# Mutating a minibinder against a Photobacterium DnaJ domain protein

The target was a DnaJ domain protein from Photobacterium.

Target sequence: MTTFHDLLGTTEHTTPSEIKKRYKLLSHRLHPDKLGSGALMQLVTLAYNEILQGNGNKICESVVSEKLVLTKKYAQKLKHELESQRTKNIDLEQQILDLRKSLNKEKNENKNLTEHLKMKQPKR

Starting binder sequence: GPSPETIASAKKLLAMIGKVLGGGEPTEEEVEEVASVPLESILKPLMPDASEEELEEKADEWVDMFIDAIKKYEETGDESELLELAAQLIKVL

Modelled complex:
């Protein structure tokens, strides 16, 4: 479980001056231009603001839980859609195998019947 | 303070975490580059009394934790394990 203090590397005993110094250091090291993404810097900024409001010991996930809930719902929907498509593919593969088996059976019966009919043809 | 090698290694791992959290999908080349990070440079400051064998075992555990955390986030949207890893990496910065 990750608190906002954890995201800055601070504690409830860290002075406000040290918290600000830590934030500035992390802003430099985690700058989106250098990191290729802004997501971590957004989280660090959120953590800094939450610490200033006295929420440093709150779990970060509880504050952003709405985004997490929406992401989980979307992921679950996609997973169910993928499972449904896999099931359909398996069923279709079985139907193809069954049809091929039936086709081969019909081909063999037709071949046998044709050979039987050739034996019964009168000699002319 | 922390060594330049420790900072560079931690930033590479944090860049991957940040990309995943931002909705990006890492390429196989990006995953391989992160997998080649010398984790001992990060773990040694965190575990100063650990033997070389203990560091190697912990590094293997971190690889598994990273893979599992990314997979959990991509499958469920649960970012908790990625945030825990990020917080640990931030400690060495």
């Amino acid at each position: 479980m990750t608190t906002f203090h954890d995201l800055l590397g601070t504690t409830e005993h860290t002075t406000p001056s040290e918290i600000k110094k830590r934030y500035k250091l992390l802003s430099h090291r985690l700058h989106p231009d250098k990191l290729g993404s802004g997501a971590l810097m957004q989280l660090v900024t959120l953590a800094y603001n939450e610490i200033l409001q006295g929420n440093g010991n709150k779990i970060c996930e509880s504050v952003v839980s709405e985004k997490l809930v929406l992401t989980k719902k979307y992921a679950q929907k996609l997973k169910h859609e993928l499972e449904s498509q896999r099931t359909k593919n398996i069923d279709l593969e079985q139907q193809i195998l069954d049809l091929r088996k039936s086709l081969n059976k019909e081909k063999n019966e037709n071949k046998n019947l044709t050979e039987h009919l050739k034996m019964k043809q009168p000699k002319r | 303070g922390p060594s330049p090698e420790t900072i560079a290694s931690a930033k590479k791992l944090l860049a991957m975490i940040g990309k995943v959290l931002g909705g990006g999908e890492p390429t196989e080349e990006e995953v391989e580059e992160v997998a080649s990070v010398p984790l001992e440079s990060i773990l040694k400051p965190l575990m100063p009394d650990a033997s070389e064998e203990e560091l190697e075992e912990k590094a293997d555990e971190w690889v598994d934790m990273f893979i599992d955390a990314i997979k959990k986030y991509e499958e469920t949207g649960d970012e908790s394990e990625l945030l825990e890893l990020a917080a640990q990496l931030i400690k060495v910065l």

Every structure here was computed, and every verdict on binding came from a predicted interface score rather than a measurement.

## Round 1: E84D

Glu84, on the binder's fifth helix, hydrogen-bonded to the backbone of target Met1 and, through its own backbone, to Thr2. Shortening it to aspartate left the score about level, so the starting design remained the running best. Asp84 lost the Met1 bond but added one to Thr2, apparently an even trade.

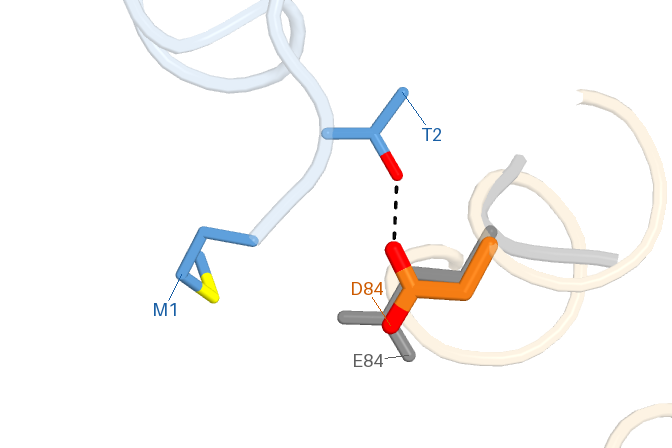
E84D beside target Met1 and Thr2, with the old side chain in gray, the new one in orange and the target's residues in blue. Here and below, any dashes link polar atoms that lie close in one sampled model; the text goes by what most predictions agree on, which may be fewer bonds.

## Round 2: S80N

One turn earlier, binder Ser80 rested against target Glu61. Asparagine was superior by the score, and this design became the running best. Asn80 touched the same glutamate, so the contacts did not explain the gain.

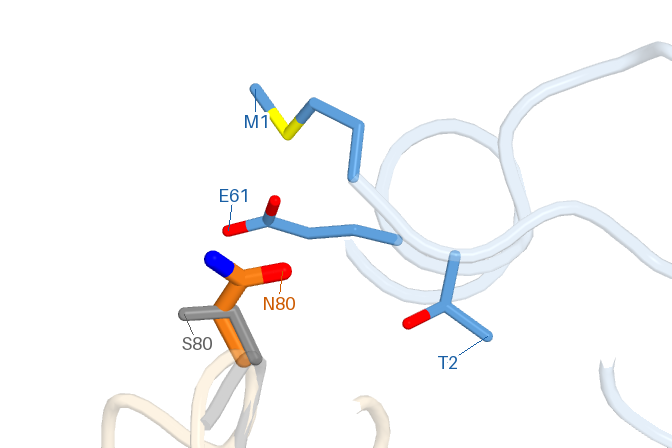
S80N with target Met1, Thr2 and Glu61.

## Round 3: I7D/E79Y/L93F

Binder Ile7, on helix 1, lay against target Arg29, while Glu79 on helix 5 grazed Val64 and the terminal Leu93 met Leu26 and Arg29. The triple mutant roughly tied with the running best and was not kept.

In a shifted pose, Asp7 formed a salt bridge with target Arg29. Tyr79 contacted Val64 and Ser65 and hydrogen-bonded to the target backbone, while Phe93 kept leucine's neighbors. The new interactions may simply have offset the cost of rearranging.

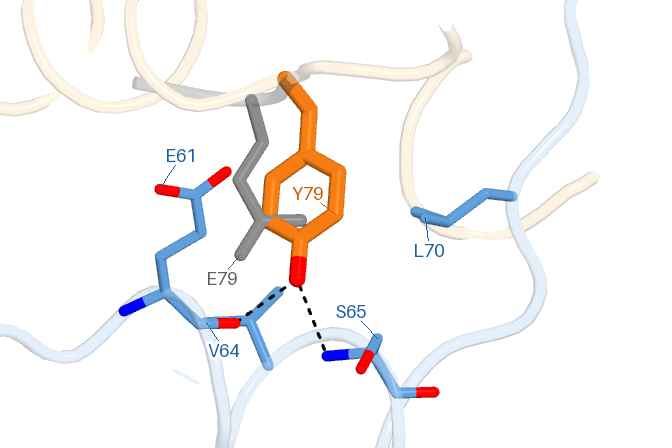
E79Y with target Glu61, Val64, Ser65 and Leu70, the old binder overlaid on the new pose.

## Round 4: I90W

Binder Ile90, on helix 5, nestled against target Leu7 and Leu26, its backbone hydrogen-bonded to Arg22. With tryptophan there, the design was far inferior by the score. It could not be placed reliably on the target, perhaps because the large double ring did not fit between the leucines.

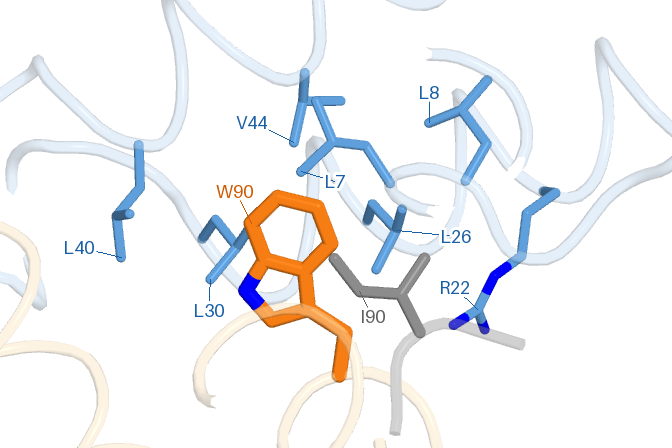
I90W among target residues including Leu7, Leu8, Arg22 and Leu26.

## Round 5: G18A

The backbone of binder Gly18, in helix 1, hydrogen-bonded to target Ser37. Alanine scored as far inferior and gave no trustworthy pose. The helix probably approached the target too closely here to admit even a methyl group.

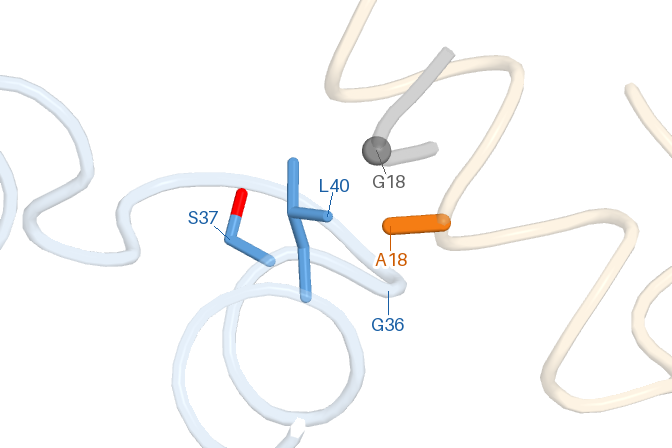
G18A beside target Gly36, Ser37 and Leu40.

## Round 6: L14A/A87E

Binder Leu14 on helix 1 touched target Leu30 and Leu40, and Ala87 on helix 5 sat against target Asp6. The pair of mutations was inferior by the score, and its pose was uncertain. Lost hydrophobic contact or a new negative charge beside Asp6 could each have been responsible.

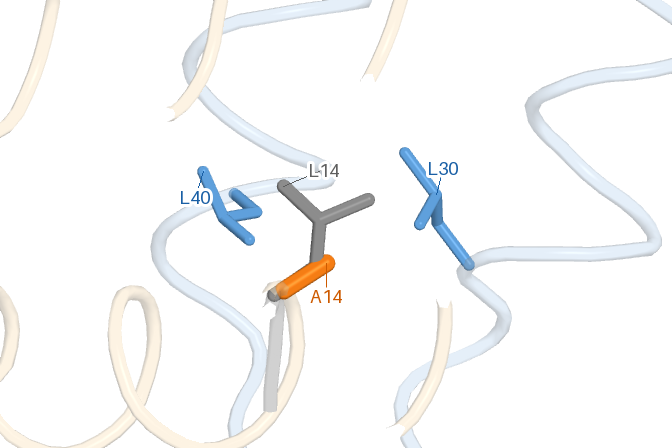
L14A with target Leu30 and Leu40, the variant overlaid on the earlier design's pose.

## Round 7: I90Q

Binder Ile90, the partner of target Leu7 and Leu26, became glutamine. By the score, the result was far inferior to the running best. No dependable complex emerged. Glutamine is much smaller than tryptophan, which suggested that this greasy patch disfavored polarity as well as bulk.

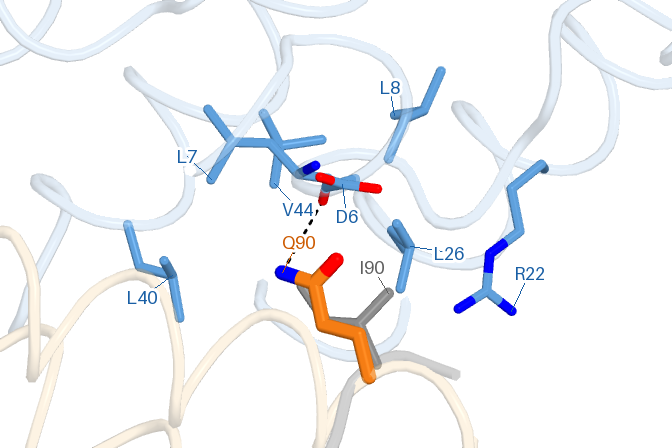
I90Q among target residues including Leu7, Arg22 and Leu26.

## Round 8: L14F

Phenylalanine replaced binder Leu14, which lay against target Leu30 and Leu40. The score rated it inferior. The ring kept both partners and reached Val44, but the binder shifted, losing Gly18's bond to target Ser37 and Leu93's packing against Arg29. The extra bulk seemed to disturb the fit elsewhere.

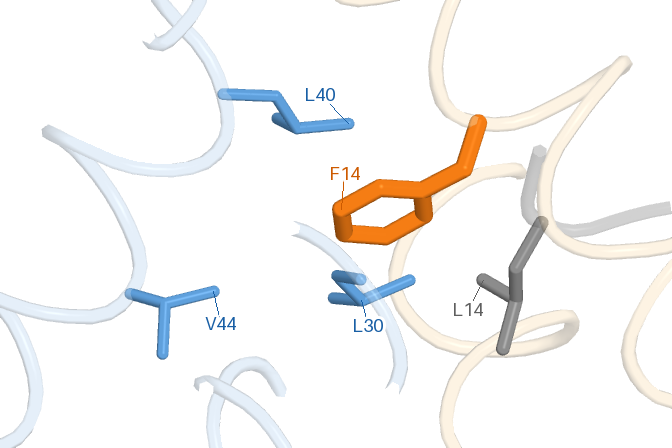
L14F with target Leu30, Leu40 and Val44.

## Round 9: A15Q/A86Q/I90T

Binder Ala15 on helix 1 touched target Leu35; on helix 5, Ala86 brushed Leu40 and Ile90 met Leu7 and Leu26. Making all three polar gave a design far inferior by the score, with no convincing pose. Polar groups facing leucines probably paid to shed water, though no single mutation could be blamed.

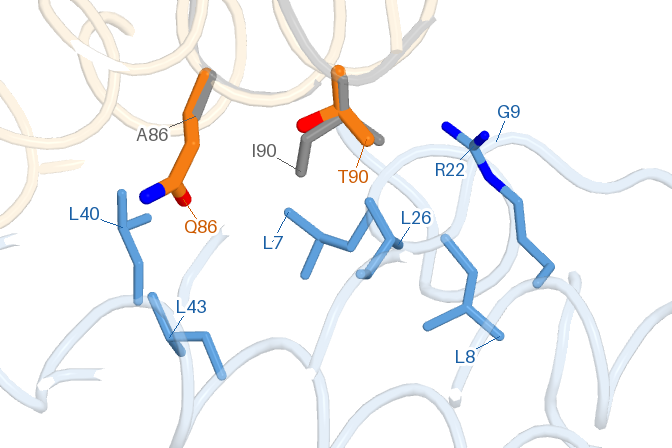
I90T and A86Q near target Leu7, Leu26, Leu40 and Leu43, the variant overlaid on the earlier design's pose.

## Round 10: L21R/N80Q

Binder Leu21, on helix 1, lightly touched target Ala39, Leu40 and Leu43, while Asn80 leaned on Glu61. This combination scored as inferior. Arg21 packed against target Leu43 and hydrogen-bonded to Ser62, and Gln80 moved to Met1. A charge beside a leucine, or the departure from Glu61, may have outweighed the new bond.

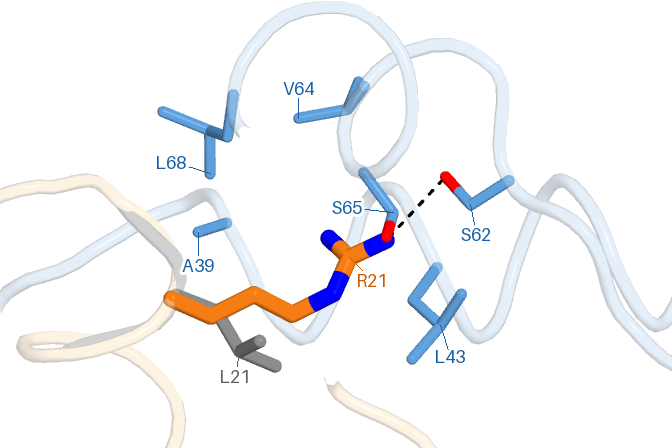
L21R near target Ala39, Leu43 and Ser62, the old binder overlaid on the new pose.

## Round 11: A86F/I90E

Binder Ala86 only just reached target Leu40, and Ile90 sat against Leu7 and Leu26. The double mutant proved far inferior by the score. Its placement was unresolved. Burying a carboxylate among leucines was a likely cost, although the phenylalanine could also have crowded the interface.

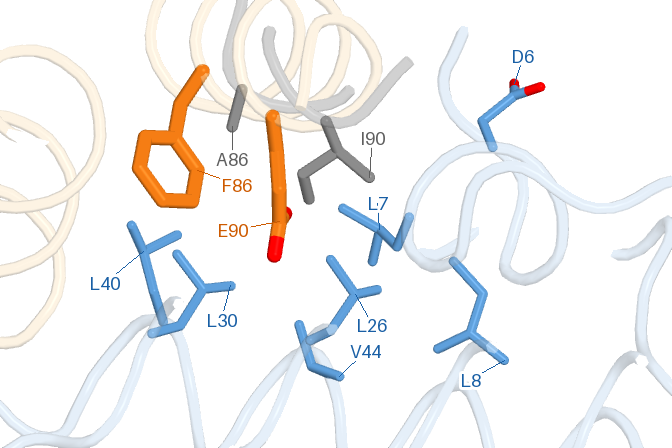
I90E and A86F near target Leu7, Leu26 and Leu40, the variant overlaid on the earlier design's pose.

## Round 12: A15M

Binder Ala15 contacted Leu35 in a target loop. Methionine came out inferior by the score. It touched the same leucine and found no other partner, so the longer, flexible chain may have added bulk for no return.

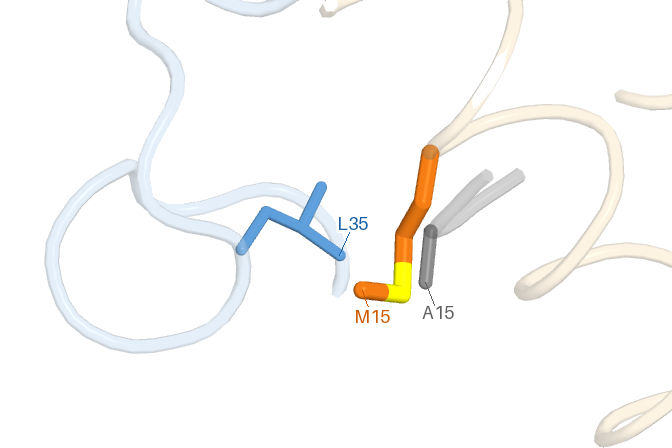
A15M beside target Leu35.

## Round 13: L83K

Binder Leu83, on helix 5, pressed against target Thr2. The lysine variant was far inferior by the score and lacked a reliable pose. With target Leu7, Leu43 and Val64 nearby, the site was probably too hydrophobic for a charge.

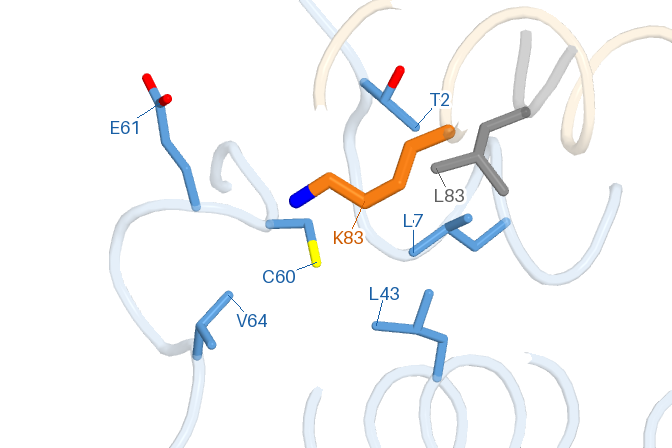
L83K among target residues including Thr2, Leu7, Leu43 and Val64.

## Round 14: K19Q/E79K/L83I

Binder Lys19 on helix 1 and Glu79 made glancing contact with target Ser37 and Val64, respectively, and Leu83 touched Thr2. Together the mutations scored as far inferior. No credible pose resulted. Isoleucine's branching near the backbone might have suited position 83 poorly, but its effect was inseparable from the two charge changes.

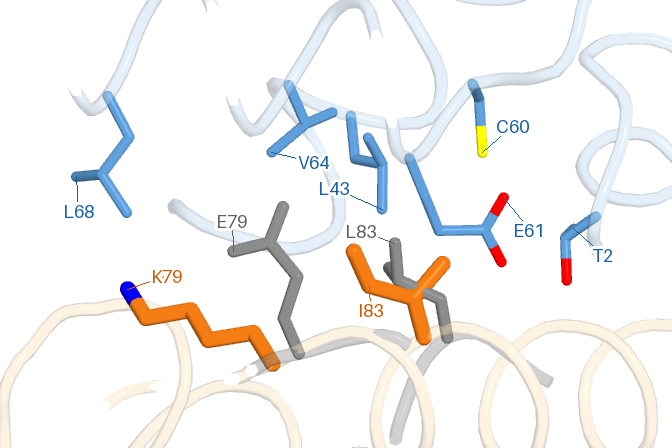
L83I and E79K near target Thr2, Glu61, Val64 and Leu68.

## Round 15: E79P

Binder Glu79, near the start of helix 5, scarcely reached target Val64. Proline was superior by the score and joined S80N in the running best.

Pro79 packed against target Glu61 and Leu68, and binder Leu83 gained contact with Val64. Proline is often comfortable in a helix's first turn, and here it probably supplied a compact nonpolar surface while removing a negative charge near Glu61.

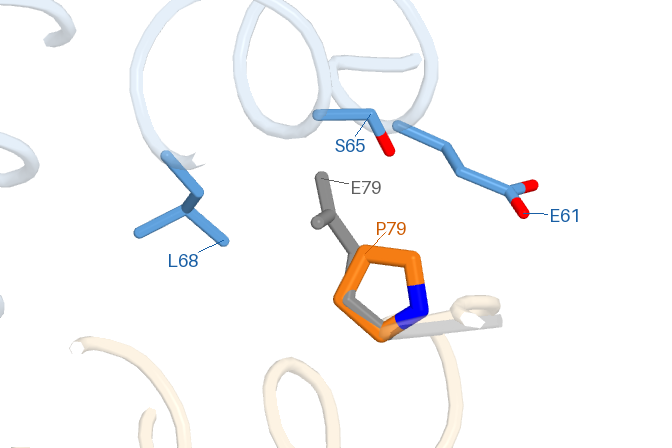
E79P with target Glu61, Ser65 and Leu68, the old binder overlaid on the new pose.

## Round 16: I67V/N80S

Binder Ile67, on helix 4, had no lasting contact with the target, while Asn80 touched target Glu61. The score rated the pair superior, so Val67 and the restored Ser80 were carried forward.

Val67 stayed off the interface and Ser80 still met Glu61. Binder Leu83 now touched that glutamate too, and Glu84 replaced Asp78 as a like charge near it. Since asparagine had beaten serine earlier, the gain may have come from Val67 or from the new context beside Pro79.

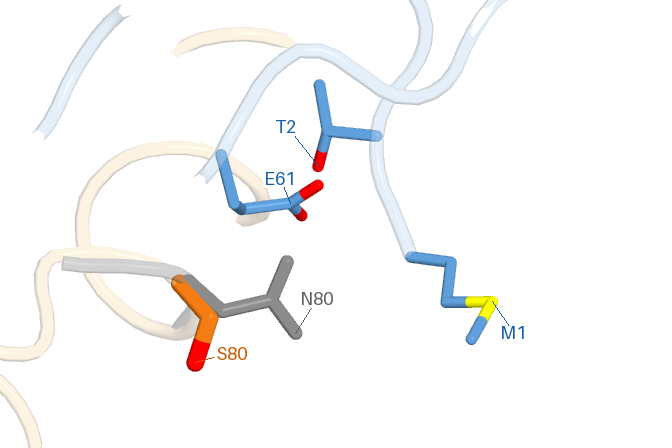
N80S with target Met1, Thr2 and Glu61.

## Round 17: L21Y/G22V/P79H

On binder helix 1, Leu21 now touched target Leu68 and Gly22 skimmed Ala39, while Pro79 lay against Ser65 and Leu68. This variant was far inferior by the score.

Tyr21 reached target Leu43, Val64 and Leu68, Val22 met Leu35, and His79 hydrogen-bonded to Ser65. However, binder Leu14 lost Leu30 and Ala15 lost Leu35, suggesting that the larger side chains displaced established packing.

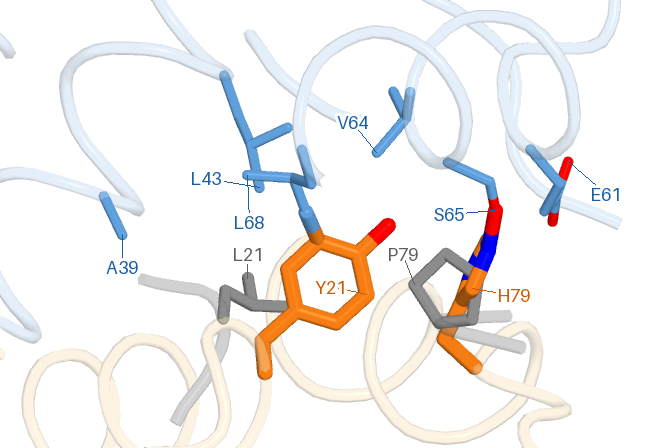
P79H and L21Y near target Leu43, Glu61, Val64, Ser65 and Leu68.

## Round 18: V31K/F66L/E75K

Binder Val31 on helix 2, and Phe66 and Glu75 on helix 4, had no consistent target partners. Mutating them produced a design superior by the score, which became the running best.

The new residues also stayed off the interface, but binder Ile90 gained target Leu8. Subtle repacking or a less negative overall charge might have helped; direct contacts offered little explanation.

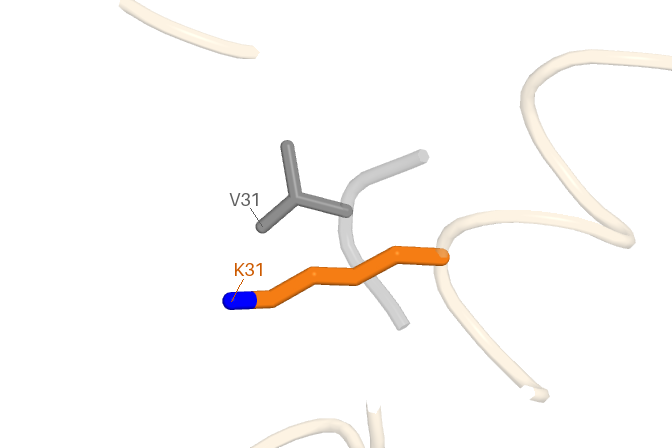
V31K, with no target residue close enough to be drawn.

## Round 19: K31V/V67I/P79E

Three binder positions reverted to their starting residues. Lys31 and Val67 had made no steady contact, whereas Pro79 had touched target Ser65 and Leu68. The reversion scored as far inferior and was dropped.

Glu79 touched only Ser65. Binder Gly18 and Glu84 regained backbone hydrogen bonds, but Tyr73 lost its bond to target Lys72, and Ser80 and Leu83 left Glu61. Losing proline was a plausible cause, given round 15, though the other reversions may have contributed.

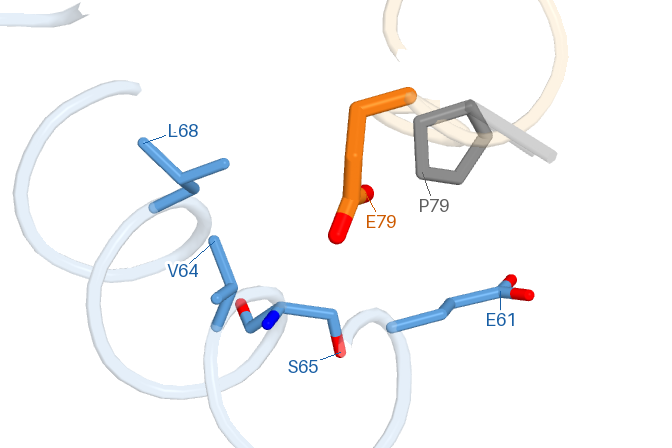
P79E with target Glu61, Val64, Ser65 and Leu68.

## The overall best: V31K/F66L/I67V/E75K/E79P

The round 18 design finished on top, far superior to the start by the score and with a confidently predicted interface.

Final binder sequence: GPSPETIASAKKLLAMIGKVLGGGEPTEEEKEEVASVPLESILKPLMPDASEEELEEKADEWVDMLVDAIKKYEKTGDPSELLELAAQLIKVL

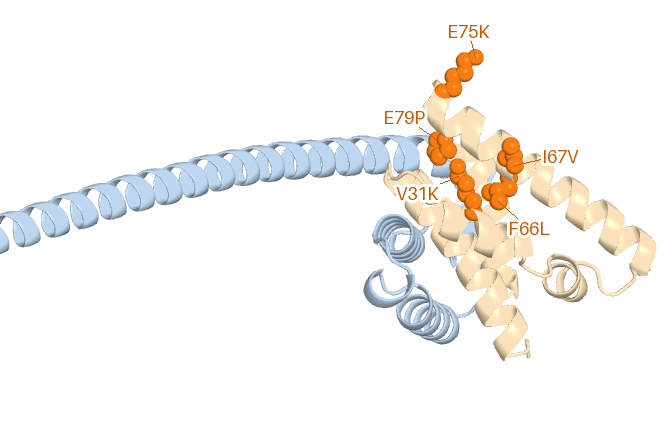
The final complex, with the target in pale blue, the binder in pale orange and side chains that differ from the start as orange spheres.

## What this target wants from a binder

The predictions favored a close-fitting, largely hydrophobic face built from binder helices 1 and 5. Ile90 sat against target Leu7, Leu8 and Leu26, Leu14 against Leu30 and Leu40, and Leu83 against Thr2, Glu61 and Val64. Every variant that altered one of these medium-sized aliphatic residues was inferior. Small residues were preferred opposite the target loop, with glycine at binder position 18 and alanine at 15.

At one edge, the predictions favored proline at binder position 79, which joined Leu21 and Tyr73 around target Leu68. Position 80 suited serine or asparagine, depending on context, and 84 accepted either acidic residue. At the other edge, positions 7 and 93, beside target Arg29, tolerated change in the one combination tried.

The changes to avoid, by these predictions, were polarity or great bulk at 90, a positive charge at 83, and larger side chains at 14, 15 or 18. Added contacts did not reliably improve predicted binding, while mutations away from the interface sometimes did.